Engineer: The target is a bacterial ribosome hibernation promoting factor: MDIRIQAIHFDATEQLKAFIQKKLEKLTRFADDIQAAEVVLKVVKPEVSNNKEASIKLKVNGADFFVDKTGNSFEESVDLCIDVLKRKLEKHKEA

The starting binder is an antibody Fv, with heavy and light variable domains: VH: QVQLVQSGAEVKKPGASVKVSCKASGYTLTKKQINWMRQAPGQGLEWMGWIYPRSSFITYADKFQGRVTFTLDTSISTAYMELSRLRSDDTAVYYCARPAQRIGGPGFAYWGQGTLVTVSS VL: DVVMTQSPLSLPVTLGQPASISCRSSQSLQSSVGSTFLHWYLQKPGQSPQLLIYLVSKRASGVPDRFSGSGSGTDFTLKISRVEAEDVGVYYCMQDSLDPDTFGQGTKLEIK

The predicted pose of the binder on its target:
């Protein structure tokens, strides 16, 4: 899987990038046709808590899947995205 | 038919290394993860990590980080697990396994036959 | 790490009677929107483990319908409606909902 991570107006740590890569690569356990993942990390509404947005686009053979989630950390937001993507991949295989 | 065939049993001394092979047939090695487990005599299963051959992405369980290495030779459809600085408590049967095909979900549906590694002085 | 605790560890059963094996996780395996990644394996004497049940309740290919799985959250159960001689072995639950993947300690099913 080709993975691209973009952090908007900040630099993502190597630990955060490794966390994201590990979570995305585990999706290959649930599907065998995932080509690429595009991740965008953004702090939204900096005056409030729960403002770490992660947006993930998966490119799968025959379909693209998009999800965004906001949490108290980018790790939390990525985990929420992964839950949704697992479900989308499961439903796509059932078709 | 999907099949995972492992290398034969090995006897090693403490401090040595062992490299277990897992030859895949009936599918393209690069399409599926290879997971590694072990089972000490009379004990349960322990997950060691996985490699995704297409991207060469690797995850090691924390317990084995720094002692285990997963590698591939895609030209012969073979995955390898190498464990270094062997101790007597590394005596176990080592397994490779992969997830189900498109149908059947994420459980490990295909297992190698196991490789007994005995570590004794 | 998520600890998977099986009960009982030893299960002697009379042929033709039902059997039930419990698996409990130290953390909820329930996702907000996705499947629960809890699986069961059978290791028959002298053999490699074989996938029995995946995603809590789905039978793997070739598994007889006397095997069923259920549960949610932290509590999961494998049931055998009528135990046969070929069911002897060690049963393991496994989760891959949370990192790292973890197995239960095993339940040894024997005919008494």
């Amino acid at each position: 899987m080709d993975i691209r991570i973009q952090a908007i107006h900040f630099d993502a740590t190597e630990q955060l990038k490794a966390f994201i890569q590990k979570k995305l690569e585990k999706l290959t356990r649930f599907a065998d046709d995932i080509q690429a993942a595009e991740v965008v990390l953004k702090v939204v509404k900096p005056e409030v808590s729960n403002n770490k947005e992660a947006s993930i686009k998966l490119k799968v053979n025959g379909a693209d899947f998009f999800v965004d989630k906001t949490g108290n950390s980018f790790e939390e937001s990525v985990d929420l995205c992964i839950d949704v993507l697992k479900r989308k991949l499961e439903k796509h295989k059932e078709a | 038919q999907v099949q995972l065939v492992q290398s034969g049993a090995e006897v090693k001394k403490p401090g040595a290394s062992v490299k277990v092979s897992c030859k895949a047939s009936g599918y393209t090695l690069t399409k599926k993860q290879i997971n590694w487990m072990r089972q000490a005599p009379g004990q349960g299963l322990e997950w060691m990590g996985w490699i995704y051959p297409r991207s060469s992405f690797i995850t090691y369980a924390d317990k084995f980080q720094g002692r285990v290495t997963f590698t591939l030779d895609t030209s012969i459809s073979t995955a390898y697990m190498e464990l270094s600085r062997l101790r007597s408590d590394d005596t176990a049967v080592y397994y490779c396994a992969r997830p189900a095909q498109r149908i059947g979900g994420p459980g490990f549906a295909y297992w190698g036959q196991g490789t007994l590694v005995t570590v004794s002085s | 790490d998520v600890v998977m605790t099986q009960s009982p560890l030893s299960l002697p059963v009379t042929l033709g009677q039902p059997a039930s094996i419990s698996c409990r996780s130290s953390q909820s395996l329930q996702s907000s929107v996705g499947s629960t990644f809890l699986h069961w394996y059978l290791q028959k004497p002298g053999q490699s483990p074989q996938l029995l049940i995946y995603l809590v309740s789905k039978r793997a290919s070739g598994v007889p319908d006397r095997f069923s799985g259920s549960g949610s959250g932290t509590d999961f159960t494998l049931k055998i409606s009528r135990v046969e001689a070929e069911d002897v072995g060690v049963y393991y639950c496994m989760q891959d909902s949370l990192d790292p993947d973890t197995f239960g300690q095993g339940t040894k099913l024997e005919i008494k």

Where do they meet?

Analyst: Mainly at two target helices. The heavy chain covers the stretch from Gln21 to Phe30 and the loop after it, while the light chain reaches target Lys26, Arg29 and a second stretch from Asp83 to Glu90. Numbering runs sequentially along each chain, without an antibody numbering scheme. All structures and binding effects here are computed predictions, not laboratory measurements.

Engineer: What happens with glutamine in place of light Asp96, in CDR-L3?

Analyst: Predicted affinity falls sharply. The aspartate lies against target Arg29 and forms a salt bridge with it, while its backbone hydrogen-bonds to target Lys26. The mutant has no reliable modelled pose, so the cause is an inference: a neutral amide probably cannot replace the charge pairing. Asp96 stays.

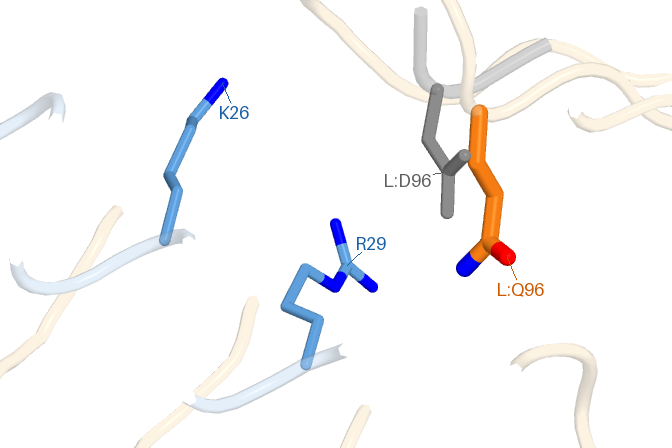
Glutamine in place of light Asp96 near target Lys26 and Arg29, with the old side chain gray, the new one orange and target residues blue. Throughout, dashed lines are the polar contacts of just the one model drawn; a bond that most other predictions lack is treated as absent in the text.

Engineer: And asparagine in place of heavy Lys31, in CDR-H1?

Analyst: Predicted affinity rises, making this the best design so far. Both side chains only graze target Asp32, so the local contacts do not explain the gain. Elsewhere, light Ser31 now rests against target Asp83, which may reflect a small shift in how the antibody sits.

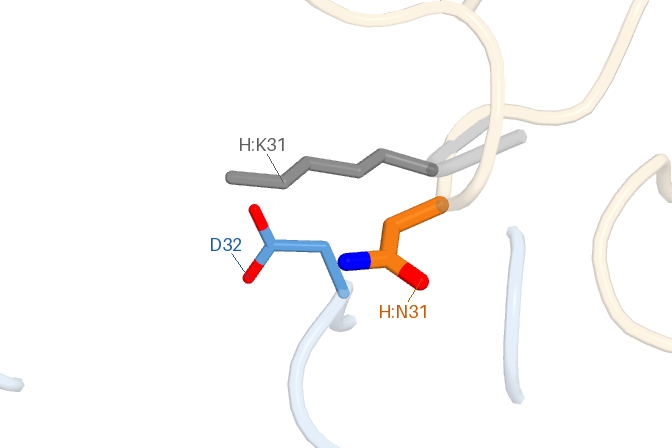
Asparagine in place of heavy Lys31, beside target Asp32.

Engineer: Building on that, what about aspartate in place of heavy Phe57, in CDR-H2?

Analyst: It brings a steep fall in predicted affinity and is dropped. The ring lies across target Gln21, Lys22 and Glu25, whereas the mutant cannot be placed with confidence. Aspartate likely gives up that broad packing surface and brings a negative charge toward Glu25.

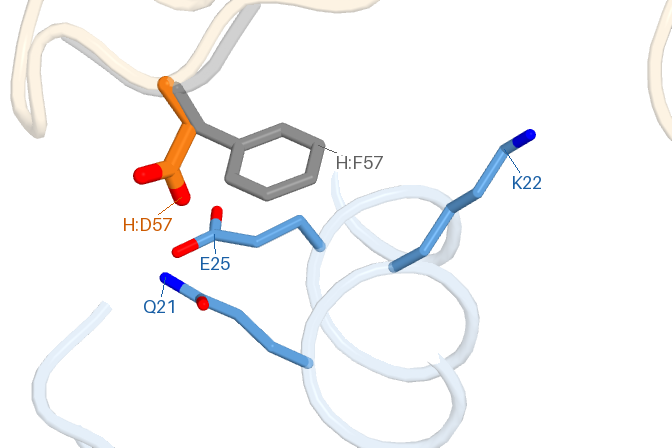
Aspartate in place of heavy Phe57, overlaid on the earlier pose with target Gln21, Lys22 and Glu25.

Engineer: How does aspartate fare in place of heavy Gln33, in CDR-H1?

Analyst: Predicted affinity falls a long way, so glutamine remains. It both hydrogen-bonds to and presses against target Thr28 and Arg29, and no dependable pose emerges without it. Although an acid near arginine looks attractive, aspartate is shorter and its side chain cannot donate a hydrogen bond, which may matter more.

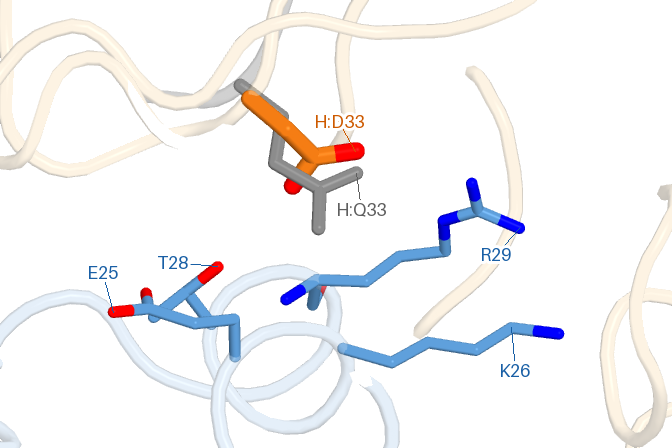
Aspartate in place of heavy Gln33, superimposed on the earlier pose near target Thr28 and Arg29.

Engineer: What does tryptophan do in place of light Leu55, in CDR-L2?

Analyst: There is a large fall in predicted affinity. Leucine sits against target Glu90, while the mutant's placement is uncertain. The bulky indole may not fit the space that leucine fills, and leucine is kept.

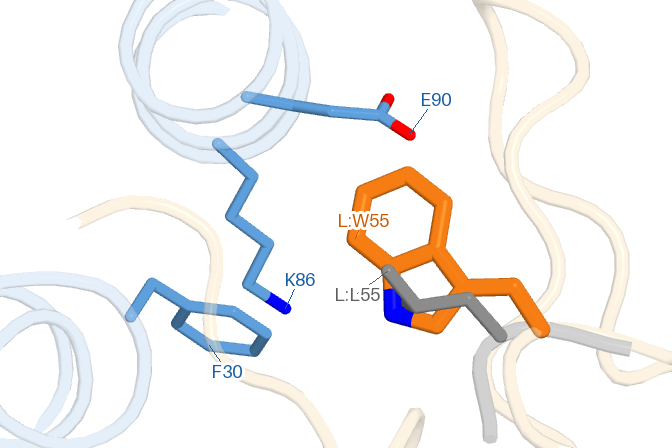
Tryptophan in place of light Leu55, with target Phe30, Lys86 and Glu90.

Engineer: Suppose there is asparagine in place of heavy Lys32, in CDR-H1?

Analyst: Predicted affinity falls heavily, and the mutation is set aside. Lysine lies along target Asp32 and forms a salt bridge to it. The mutant gives no trustworthy pose, perhaps because asparagine is too short to replace that bridge with useful hydrogen bonds.

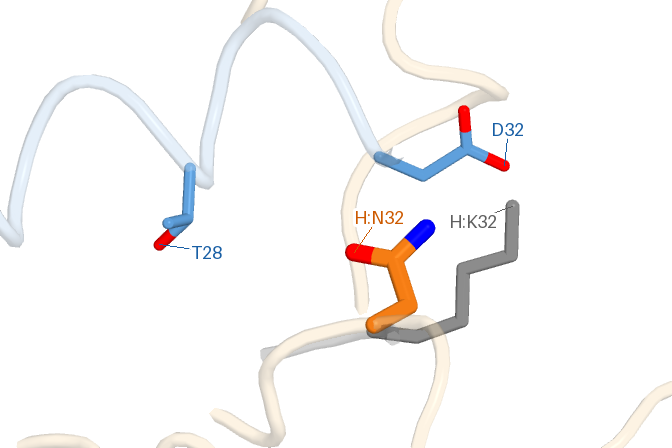
Asparagine in place of heavy Lys32, overlaid on the earlier pose with target Thr28 and Asp32.

Engineer: What about serine in place of heavy Arg102, in CDR-H3?

Analyst: The fall in predicted affinity is severe, so arginine stays. In the best design so far, it pairs with target Asp33, touches Ala31 and hydrogen-bonds to the His92 backbone, while its own backbone bonds to that of target Phe30. Serine yields no convincing pose, presumably lacking the reach and charge for those side-chain contacts.

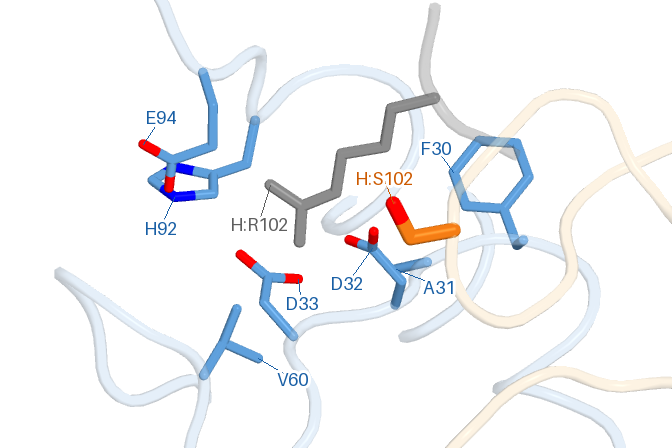
Serine in place of heavy Arg102, set onto the earlier pose near target Phe30, Ala31, Asp33 and His92.

Engineer: And aspartate in place of heavy Asn35, in CDR-H1?

Analyst: Predicted affinity falls sharply, and asparagine is retained. It hydrogen-bonds to target Arg29, and the similarly shaped aspartate leaves the pose unresolved. Light Asp96 and Asp101 already pair with that arginine, so another acid may concentrate too much negative charge there.

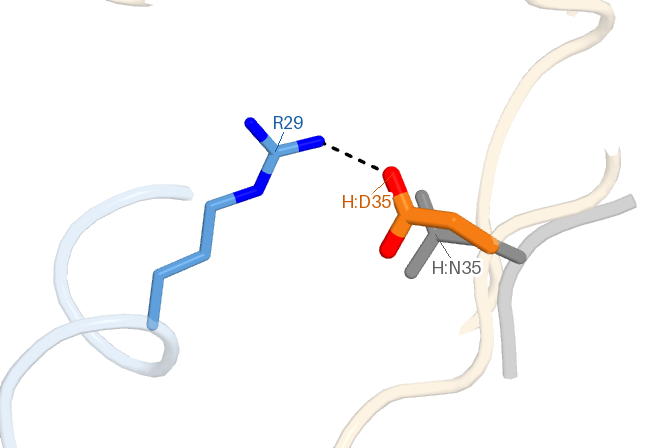
Aspartate in place of heavy Asn35, beside target Arg29.

Engineer: How about phenylalanine in place of light Leu55?

Analyst: Predicted affinity falls far below that of the best design so far. Leucine's contact with target Glu90 gives way to an uncertain pose, as with tryptophan. Together, these mutants suggest that the spot suits a compact aliphatic side chain better than a rigid ring.

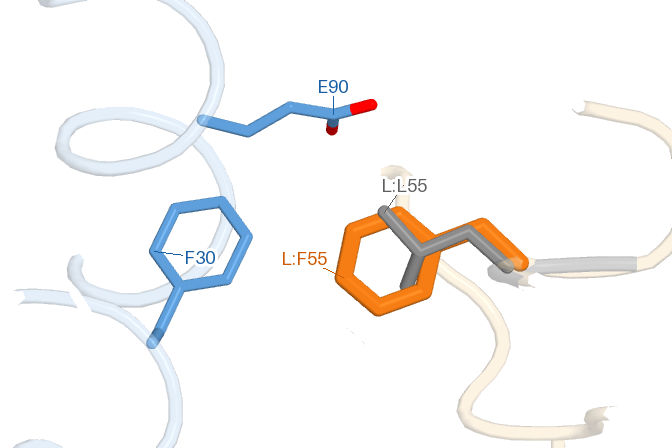
Phenylalanine in place of light Leu55, overlaid on the earlier pose with target Phe30 and Glu90.

Engineer: What follows from leucine in place of heavy Tyr52, in CDR-H2?

Analyst: A steep fall in predicted affinity, which leaves tyrosine in place. Tyrosine rests on target Thr28, and the mutant has no credible placement. Leucine is shorter and branched, so it may be a poor substitute for the flat ring.

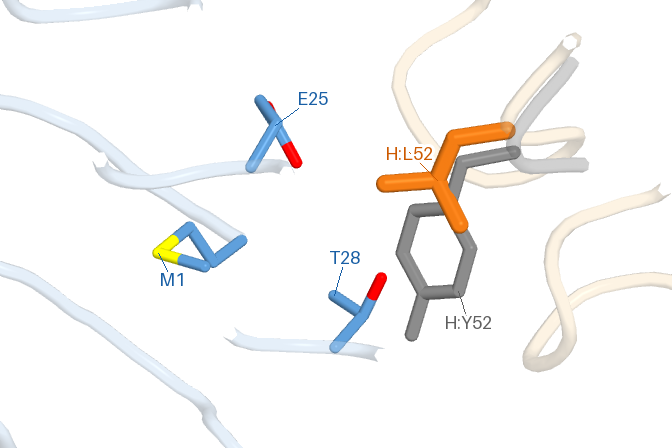
Leucine in place of heavy Tyr52, with target Met1, Glu25 and Thr28.

Engineer: And glutamine in place of heavy Lys32?

Analyst: Predicted affinity rises, and the mutation joins heavy Asn31 in the best design so far. The salt bridge to target Asp32 becomes a hydrogen bond, and glutamine also bonds to the target Thr28 backbone. Nearby, heavy Asn31 gains packing and a backbone-to-backbone hydrogen bond with target Asp33, and heavy Tyr52 bonds to the target Ile34 backbone. Glutamine is one methylene longer than asparagine, so reach seems to matter more here than positive charge.

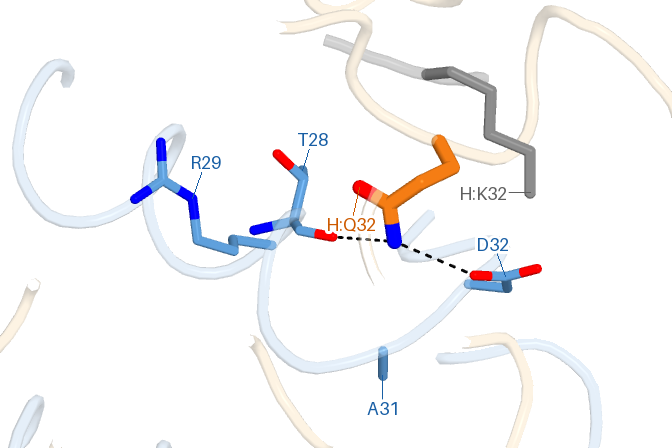
Glutamine in place of heavy Lys32, with target Thr28, Arg29, Ala31 and Asp32.

Engineer: From there, what does glycine do in place of heavy Pro99, in CDR-H3?

Analyst: Predicted affinity falls, so proline stays. Its ring leans on target Arg29, whereas glycine makes no lasting target contact. Heavy Gln33 gains a hydrogen bond to the target Lys26 backbone, but that apparently cannot offset the lost packing and a possibly looser loop.

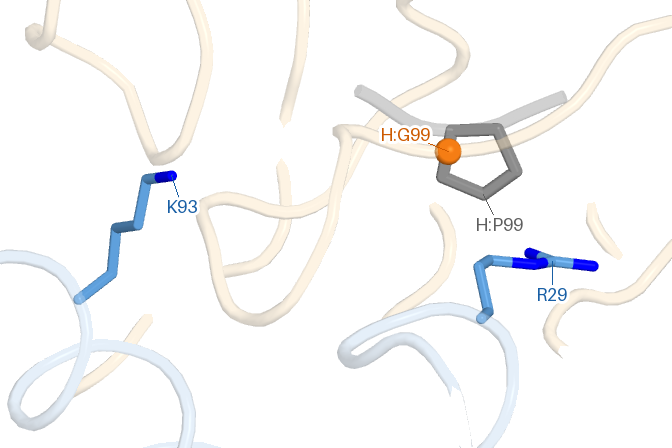
Glycine in place of heavy Pro99, with target Arg29 and Lys93.

Engineer: What about aspartate in place of light Ser31, in CDR-L1?

Analyst: With this mutation predicted affinity rises, and it is carried forward. Like serine, aspartate lies against target Asp83, but it puts two negative charges close together, which would normally be unfavorable. Light Ser35 gains a hydrogen bond to target Arg87 that may compensate, though the contacts do not fully explain the result.

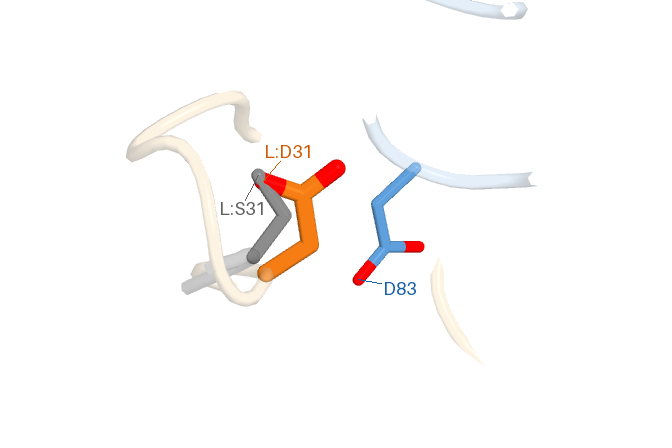
Aspartate in place of light Ser31, beside target Asp83.

Engineer: And aspartate in place of heavy Gln101, in CDR-H3?

Analyst: Predicted affinity holds about level, and glutamine is kept. It hydrogen-bonds to the backbones of target Phe30 and Leu89 and nestles against Ala31 and Lys93. Aspartate only brushes target Asp32 and Lys93, and light Asp96 loses its backbone bond to target Lys26. The contacts leave it unclear why these losses cost so little.

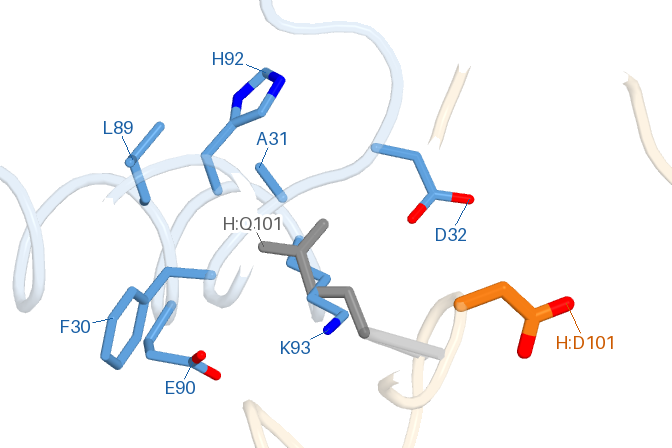
Aspartate in place of heavy Gln101, near target Phe30, Ala31, Asp32, Leu89 and Lys93.

Engineer: How does leucine in place of heavy Tyr52 fare in the current background?

Analyst: Predicted affinity falls, though less steeply than before, and tyrosine stays. Leucine contacts target Glu25 and Thr28 but has no hydroxyl to bond with the Ile34 backbone. Heavy Asn31 also loses its contacts with target Asp33, and heavy Gln33 its packing against target Thr28, suggesting that tyrosine helps seat the neighboring loop.

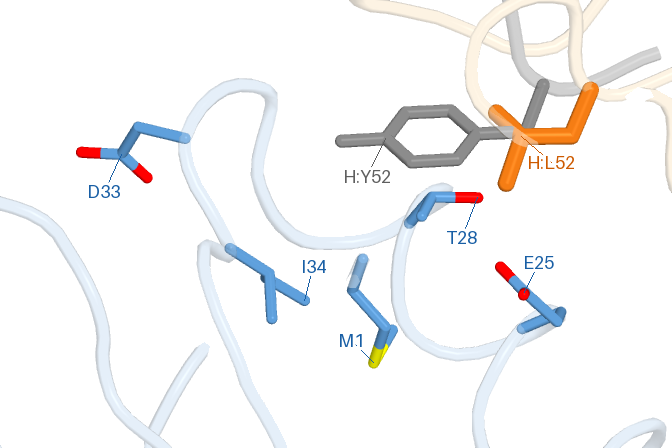
Leucine in place of heavy Tyr52, near target Glu25, Thr28, Asp33 and Ile34.

Engineer: Which design ranks best overall?

Analyst: The one combining heavy Asn31, heavy Gln32 and light Asp31. Its predicted affinity is far above that of the start, and its interface is modelled with confidence. Its sequence is: VH: QVQLVQSGAEVKKPGASVKVSCKASGYTLTNQQINWMRQAPGQGLEWMGWIYPRSSFITYADKFQGRVTFTLDTSISTAYMELSRLRSDDTAVYYCARPAQRIGGPGFAYWGQGTLVTVSS VL: DVVMTQSPLSLPVTLGQPASISCRSSQSLQDSVGSTFLHWYLQKPGQSPQLLIYLVSKRASGVPDRFSGSGSGTDFTLKISRVEAEDVGVYYCMQDSLDPDTFGQGTKLEIK

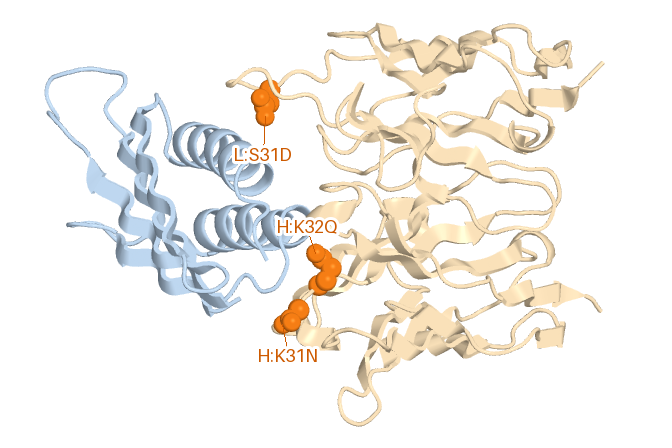
The whole final complex, with the target pale blue, the binder pale orange and side chains that differ from the start as orange spheres.

Engineer: So what does this target want from a binder?

Analyst: The predictions favor a mixed setting for target Arg29: an acid at light 96, neutral amides at heavy 33 and 35, and proline at heavy 99. Along that same helix, they favor phenylalanine at heavy 57 and tyrosine at heavy 52. Near the target's acidic loop, they prefer asparagine at heavy 31 and the longer glutamine at heavy 32. Arginine is preferred to serine at heavy 102, although it is not among the final design's main contacts. Facing the second helix, they favor leucine at light 55 and, for less clear reasons, aspartate at light 31.

They argue against aromatic rings at light 55, shortened side chains at heavy 32, 52, 99 or 102, and aspartate at heavy 33, 35 or 57. A nearby positive charge on the target is not enough reason to add an acid, since reach, shape and existing partners all appear to count.